The starting design is a 65-residue minibinder with three helices, set against a cell wall beta-glucan synthesis protein from Eurotiales, possibly a single domain of it. All structures and outcomes here come from computed models of the interface, not from measurements.

Target sequence: MKSFVFAALAITGTAQRIWIQAPVLDQQVIPGDDLVIEIQSEDSSTPYTDIAAAIGIQPWSRGSYDGELGEYLVYQGNWSIEGFAYPQGGLYTNVTVTVPSDVPLGPAVLSVAMFQVYSSENSPSLETASTNISVVSSS

Starting design: SYSDEELEEMKKELIELLKEIAKYYDLNVEKFIEQVEEVAKNEGKQRKLLAMKVILKVILKNAQQ

Predicted structure:
Amino acid sequence: MKSFVFAALAITGTAQRIWIQAPVLDQQVIPGDDLVIEIQSEDSSTPYTDIAAAIGIQPWSRGSYDGELGEYLVYQGNWSIEGFAYPQGGLYTNVTVTVPSDVPLGPAVLSVAMFQVYSSENSPSLETASTNISVVSSS
Amino acid sequence: SYSDEELEEMKKELIELLKEIAKYYDLNVEKFIEQVEEVAKNEGKQRKLLAMKVILKVILKNAQQ
């Protein structure tokens, strides 16, 4: 038995594992308001369990990088599937967060990181996704 | 970017967190260490180590409840 097993990736294929269904691309968000975030994940033939997620916001004005959660961490906690996302065919979970009151106006990146464990060899996987949002004033 | 010393300290912290989590979950620790090393080698992805730290702390806190 090898200490590193690439079989979990081969079993599930190469498809993207998670994506952000809400907010939609360039959705306007207001500092201090609630924001519904929907994360969808692939319904893999290899069983896996969502364990935890973190979600952050990073203003473009302060630099944004792939895989970074950003300066404004808006969620960190347990994560579990709520149901099936028809007709997309994936799995979904919704969470409502508060947009930080001090986030700069303008374009920003919303990023999610999700920790999953595949049952075949208890293989951990960190999945990430990001989308653009537009931070606007309430007035 | 991070210095080599900063990266080694970040990797050590992640591995310590994972070993504590492994007391509660049946995890393939070696596979996770390999993922941490792969992320650390890629300058464009090193910030994912911060996301890993956040998530591992959540998992450990929940396991200790």

The binder's helix 3 lies across the target's strands, with Met52, Ile55, Leu56 and Ile59 covering a hydrophobic patch that includes target Ala52, Phe115 and Leu126. Toward its ends, Arg47 rests on target Tyr65 and Asn62 hydrogen-bonds to target Asn78. The loop before helix 2 hydrogen-bonds to target Asn122 through Asp26 and Asn28. From helix 2, Lys31 forms a salt bridge with target Glu121, and Phe32 sits against target Pro124.

## Trial 1: A51S

With A51S, predicted affinity is essentially unchanged. In helix 3, Ala51 only grazes target Gly67, Leu69 and Ala113, while serine's hydroxyl allows a hydrogen bond to the Gly67 backbone. That bond may only repay the cost of taking the hydroxyl out of water. The starting design remains the baseline.

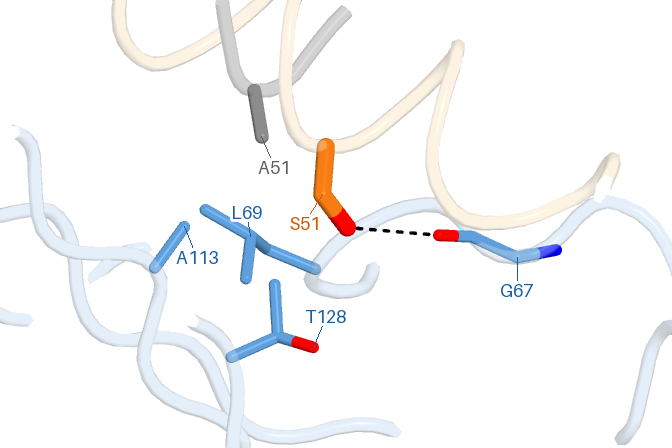
A51S beside target Gly67, Leu69, Ala113 and Thr128, with the old side chain gray, the new one orange and target residues blue. Only one of the repeated predictions is pictured each time, with dashes for its possible hydrogen bonds; some don't hold up in repeat predictions, and the text doesn't count them.

## Trial 2: A40I+A51S

A40I+A51S is superior by the score and becomes the baseline. Ser51 again bonds to the backbone of target Gly67, and now also leans on target Leu69. Position 40, in helix 2, has no lasting target contact as either residue. Since A51S alone was neutral, Ile40 seems to contribute, perhaps by adjusting how the binder's helices fit together, though the contacts do not show how.

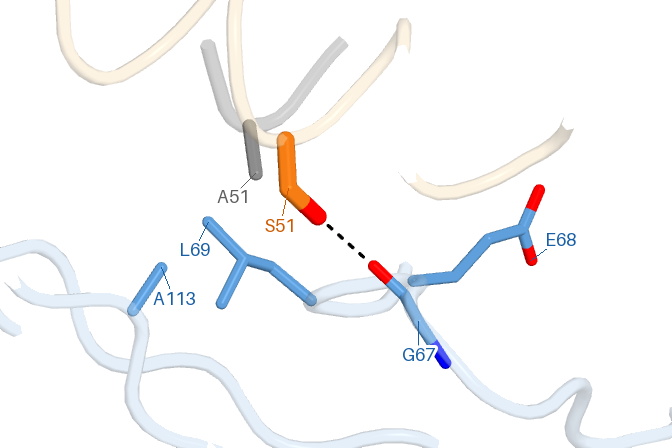
A51S with target Gly67, Glu68, Leu69 and Ala113.

## Trial 3: A22K+N62I

The model rates A22K+N62I about as likely to bind as the baseline, which stays. Position 22, in helix 1, remains off the interface. Ile62 trades the hydrogen bond to target Asn78 for packing against Gly77 and Asn78, and binder Phe32 picks up target Phe115. The new packing may offset the missing bond.

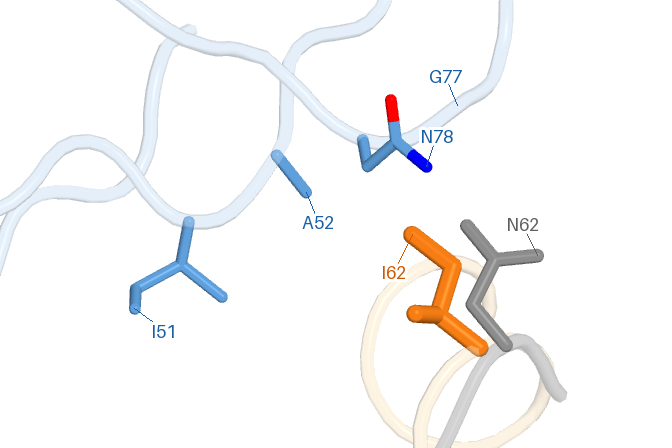
N62I with target Ile51, Ala52, Gly77 and Asn78.

## Trial 4: N62H

Predicted affinity decreases with N62H, so it is dropped. Histidine touches target Gly77 but gives up Asn78, and binder Val58 loses its own contact with Gly77. Asparagine and isoleucine each engage Asn78 in some way, which suggests that the rigid ring fits this edge less well.

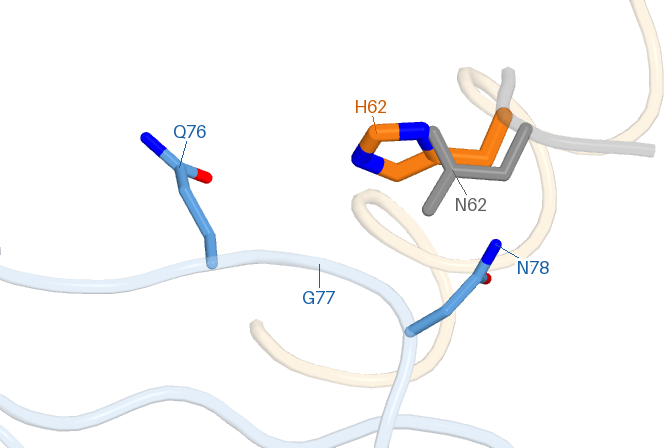
N62H with target Gln76, Gly77 and Asn78.

## Trial 5: L50V+S51M+I59L

L50V+S51M+I59L is inferior by the score and is discarded. The shorter Val50 no longer reaches target Glu68. Met51 lies against target Gly67, Leu69 and Thr128 but lacks serine's hydrogen bond. Leu59 keeps target Ile51 and Phe115 while losing Ala52. Binder Leu18 gains Phe115, yet each mutation in helix 3 gives something up, and the blame cannot be divided.

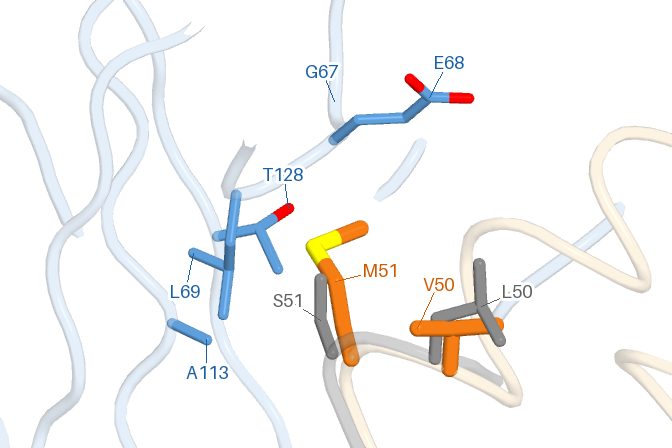
S51M and L50V with target Gly67, Glu68, Leu69 and Thr128.

## Trial 6: L27V

L27V leaves predicted affinity about level, and the baseline stands. This loop residue moves from target Val117 to Pro124, while binder Asn28 settles against target Asn122. One hydrophobic contact apparently substitutes for another.

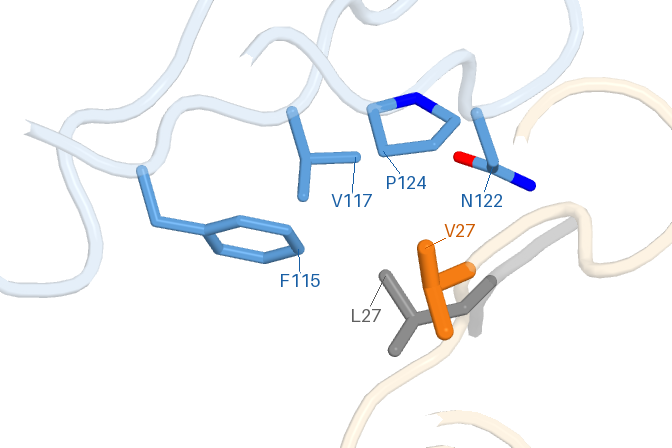
L27V with target Phe115, Val117, Asn122 and Pro124.

## Trial 7: V58Y

By the score, V58Y ties with the baseline and is not kept. Tyrosine retains valine's contacts with target Gln76 and Gly77, reaches Ala52, and hydrogen-bonds to Asn78, including its backbone. However, binder Asn62 loses its bond to Asn78, so the larger residue seems to take over a neighbor's job.

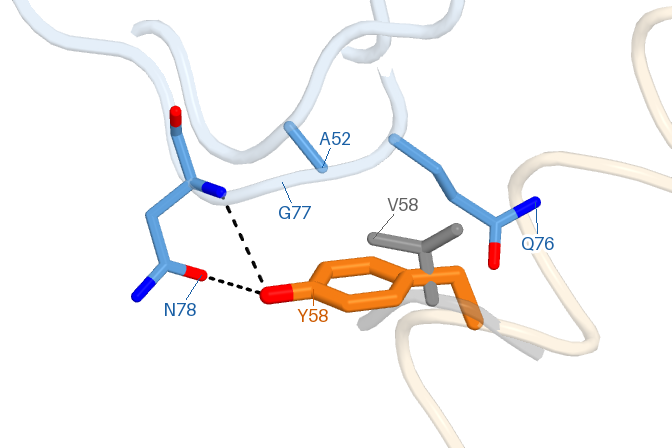
V58Y with target Ala52, Gln76, Gly77 and Asn78.

## Trial 8: Y25I+V58Y

Y25I+V58Y makes no clear difference to predicted affinity, so the baseline holds. Tyr58 again replaces Asn62 as the partner of target Asn78. In the loop, Ile25 gives up tyrosine's contact with target Ile51, while binder Ile55 shifts from target Ala52 and Ala53 toward Ala113. The Tyr25 contact looks dispensable, at least alongside Tyr58.

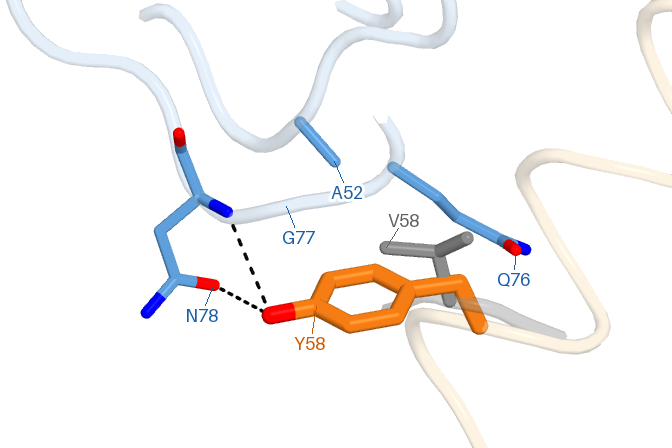
V58Y with target Ala52, Gln76, Gly77 and Asn78.

## Trial 9: D4K+Q35L+I55V

Predicted affinity increases with D4K+Q35L+I55V, which becomes the baseline. Position 4, in helix 1, has no persistent target contact before or after. In helix 2, Gln35 was hydrogen-bonded to the backbone of target Leu126, whereas Leu35 rests on Ser125. Ile55 lay over target Ala52, Ala53 and Ala54, and the smaller Val55 meets Ala52, Ala113 and Phe115. Valine may seat helix 3 more snugly, but none of these mutations is tested alone.

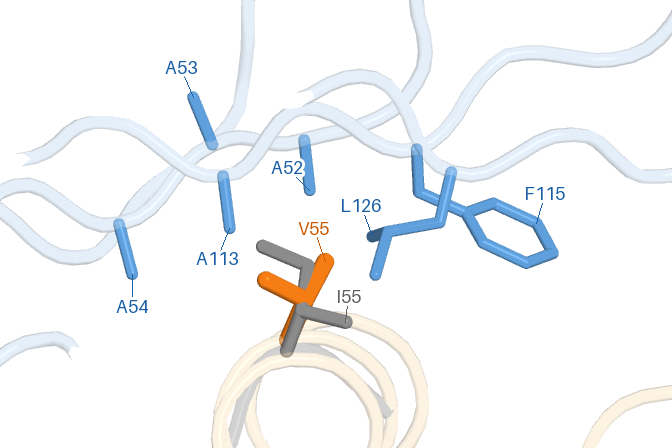
I55V with target Ala52, Ala53, Ala54, Ala113, Phe115 and Leu126.

## Trial 10: F32H

F32H is far less likely to bind, by the model, and is rejected. Phe32 sits against target Pro124, a favorable pairing of an aromatic face with a proline ring. With the smaller, more polar histidine, the model cannot place the binder reliably, so there are no new contacts to read. The large nonpolar ring probably anchors this side of the interface, and may also support the binder's fold.

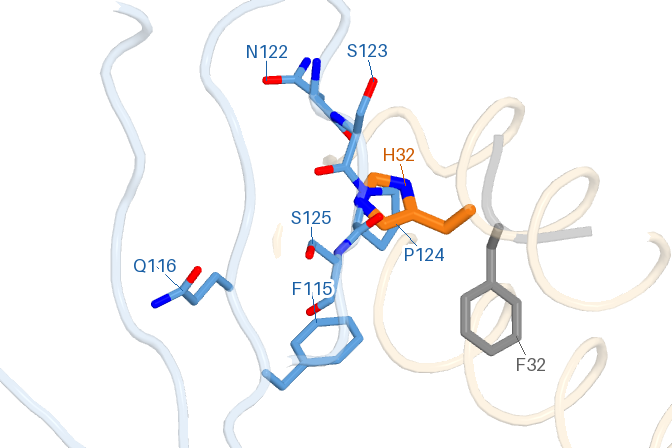
F32H laid onto the earlier design's pose, near target Phe115, Asn122, Ser123 and Pro124.

## Trial 11: N28F+I59V

N28F+I59V scores as inferior, leaving the baseline in place. Phe28 preserves the backbone pairing with target Asn122 but loses the hydrogen bond to the Glu121 backbone. Val59 keeps target Ile51 and Phe115 and, like leucine earlier, misses Ala52. Binder Lys31 also leaves target Ser123. Packing gained by binder Tyr25, Val55 and Asn62 apparently does not compensate, and either mutation could be responsible.

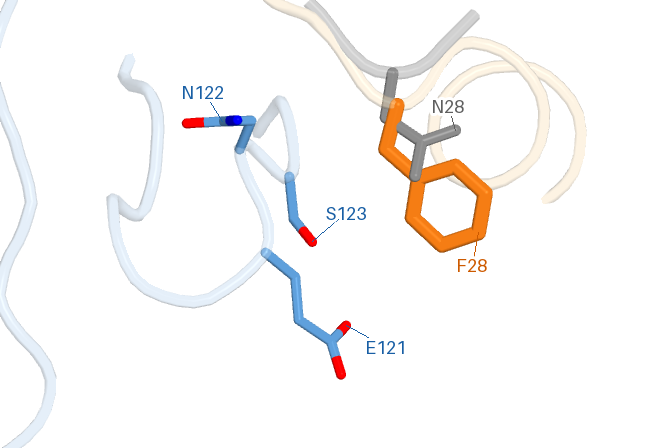
N28F with target Glu121, Asn122 and Ser123.

## Trial 12: V54I

With V54I the design is more likely to bind, by the model, and this becomes the baseline. Valine and isoleucine at this helix 3 position both touch target Leu69, so the gain involves no new partner. The extra methyl group plausibly fills the space beside that leucine more completely.

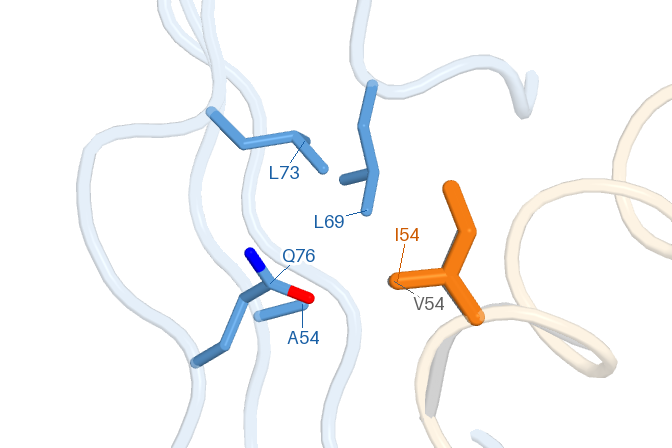
V54I with target Ala54, Leu69, Leu73 and Gln76.

## Trial 13: S3T+D26P+R47P

For S3T+D26P+R47P, predicted affinity decreases, and the baseline is retained. Position 3 stays clear of the target. Pro26 only brushes target Asn122, to which aspartate was hydrogen-bonded. Pro47 still touches target Glu68 but loses arginine's salt bridge to it and the contact with Tyr65. Binder Lys45 also loses its salt bridge to target Asp66, so polar contacts suffer at separate parts of the site.

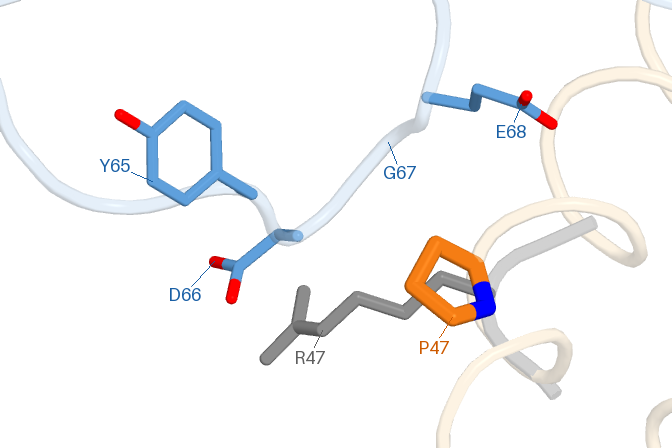
R47P with target Tyr65, Asp66, Gly67 and Glu68.

## Trial 14: D26P+R47P

D26P+R47P is inferior by the score and is set aside. Pro26 again lacks the bond to target Asn122, Pro47 only skims target Gly67 and Glu68, and Lys45 parts from target Asp66. Binder Asn28 gains some packing on Asn122. The decline evidently does not require S3T.

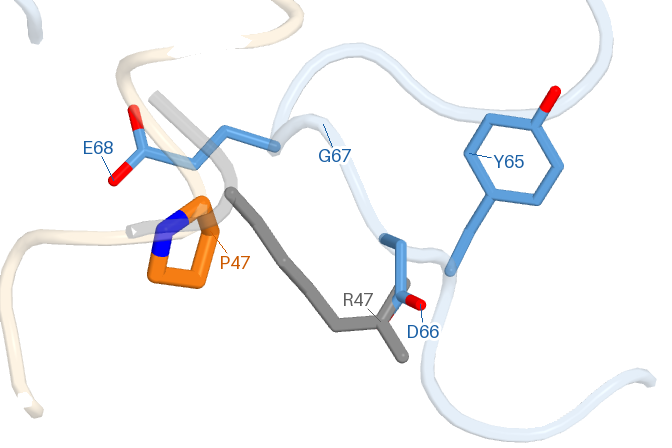
R47P with target Tyr65, Asp66, Gly67 and Glu68.

## Trial 15: R47P

On its own, R47P decreases predicted affinity and is not adopted. Proline touches target Glu68, but the salt bridge, the Tyr65 contact and the pairing of binder Lys45 with target Asp66 all disappear. This acidic target loop appears to favor long, positive side chains. Proline has neither the reach nor the charge, and may also reshape the start of helix 3.

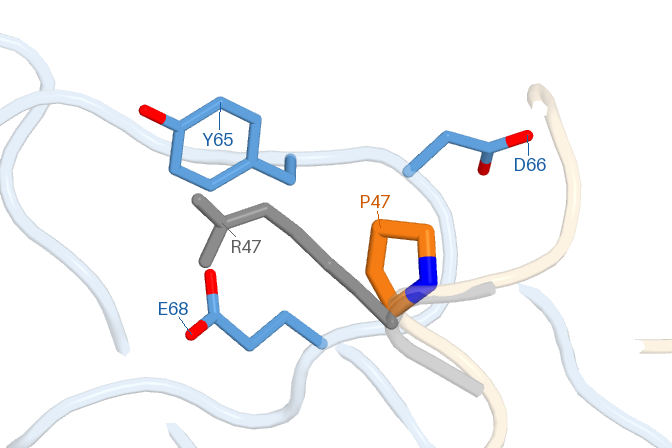
R47P with target Tyr65, Asp66 and Glu68.

## Trial 16: R47P+N62I

The model finds R47P+N62I less likely to bind, so the baseline continues. Pro47 now rests on target Gly67, while binder Lys45 and Leu50 lose target Asp66 and Glu68, respectively. Ile62 again swaps its hydrogen bond for packing on target Gly77 and Asn78, which does not make up for the proline.

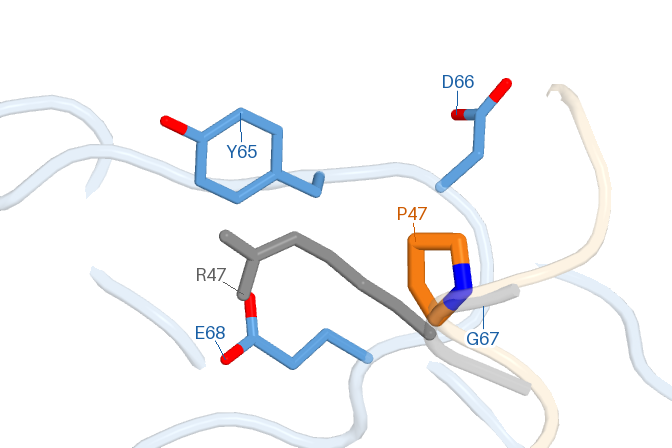
R47P with target Tyr65, Asp66, Gly67 and Glu68.

## Trial 17: N28S

Predicted affinity holds steady with N28S, which is not carried forward. Serine keeps the backbone pairing with target Asn122 and loses the bond to the Glu121 backbone, while binder Lys31 gains packing against Glu121. That lost bond therefore seems expendable, and is unlikely to explain the N28F+I59V result by itself.

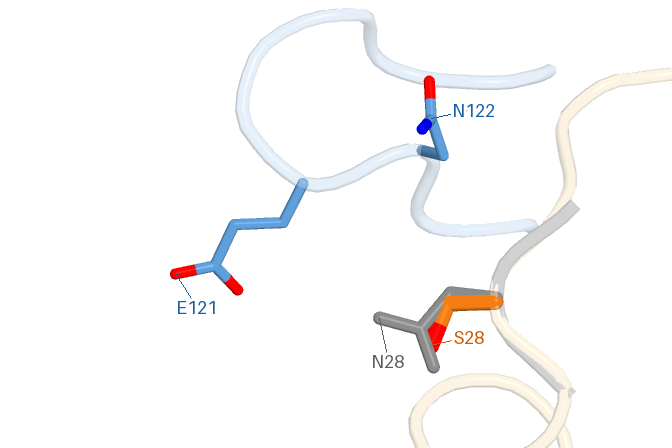
N28S with target Glu121 and Asn122.

## Trial 18: F32M+S51E

F32M+S51E is far inferior by the score and is dropped. Met32 still touches target Pro124, but without a flat aromatic face. Glu51 contacts target Leu69 and Ala113, loses the Gly67 hydrogen bond, and puts a negative charge beside an acidic loop. Binder Lys31 and Lys45 lose target Ser123 and Asp66, although Asp26 and Leu35 add contacts with target Asn122 and Pro124. Either mutation could account for the decline.

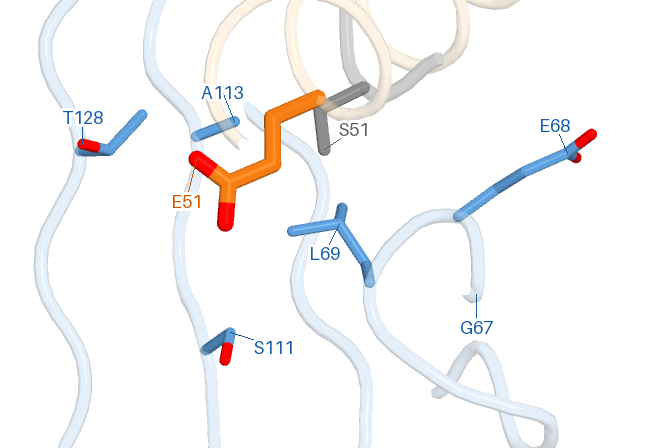
S51E with target Gly67, Glu68, Leu69 and Ala113.

## Trial 19: D26P+N28S+N62I

D26P+N28S+N62I decreases predicted affinity and is not kept. Pro26 loses the hydrogen bond to target Asn122, Ser28 retains its backbone pairing there, and Ile62 lies against target Gly77 and Asn78. Binder Lys45 loses packing on target Asp66. N28S and N62I each appeared in neutral trials, so suspicion falls on D26P, although it is never tested alone.

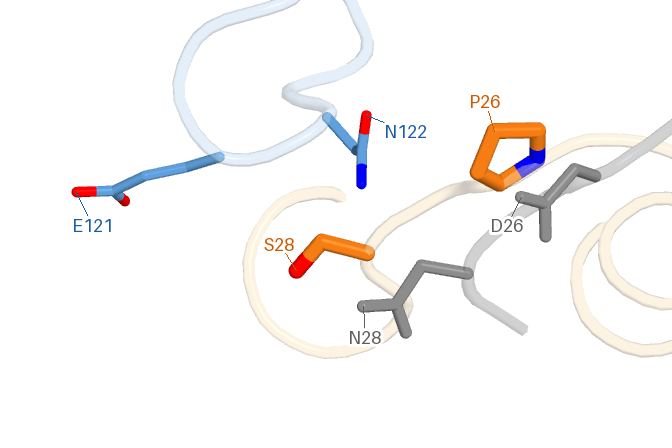
N28S and D26P with target Glu121 and Asn122.

## What this target wants

The best design comes from trial 12 and carries D4K+Q35L+A40I+A51S+V54I+I55V. Its interface is confidently modelled, and its predicted affinity is far above that of the starting design.

Final design: SYSKEELEEMKKELIELLKEIAKYYDLNVEKFIELVEEVIKNEGKQRKLLSMKIVLKVILKNAQQ

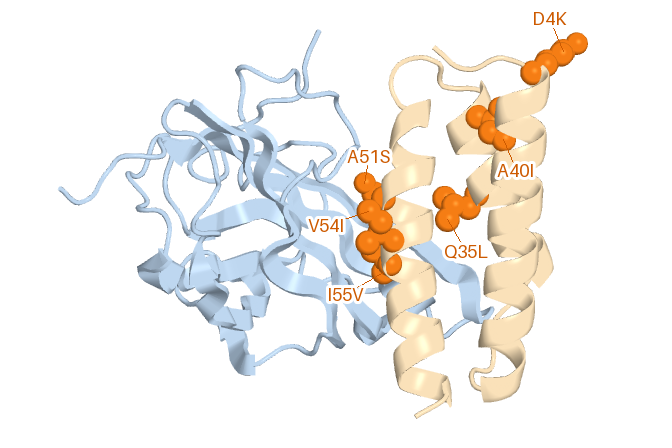
The final complex, with the target pale blue, the binder pale orange and side chains that differ from the start as orange spheres.

The predictions favor an aliphatic face on helix 3. Met52, Val55, Leu56 and Ile59 cover the patch around target Ala52, Phe115 and Leu126, and isoleucine is preferred to valine at binder position 54, beside target Leu69. On helix 2, they favor aromatic Phe32 against target Pro124. Ile40, Lys4, Leu35 and Val55 arrived in combinations, so their individual worth is uncertain.

Around that core, the predictions favor positive Lys45 and Arg47 facing target Asp66 and Glu68, a small residue at binder position 51, and a loop in which Asp26 and the backbone of residue 28 hydrogen-bond to target Asn122. Binder positions 27, 28 and 58 tolerate some change, and position 62 does best with a side chain that engages target Asn78.

The clearest things to avoid in the binder are histidine at 32 or 62 and proline at 47. On evidence from combinations only, the predictions also disfavor proline at 26, methionine at 32, long or acidic side chains at 51, and replacing Ile59.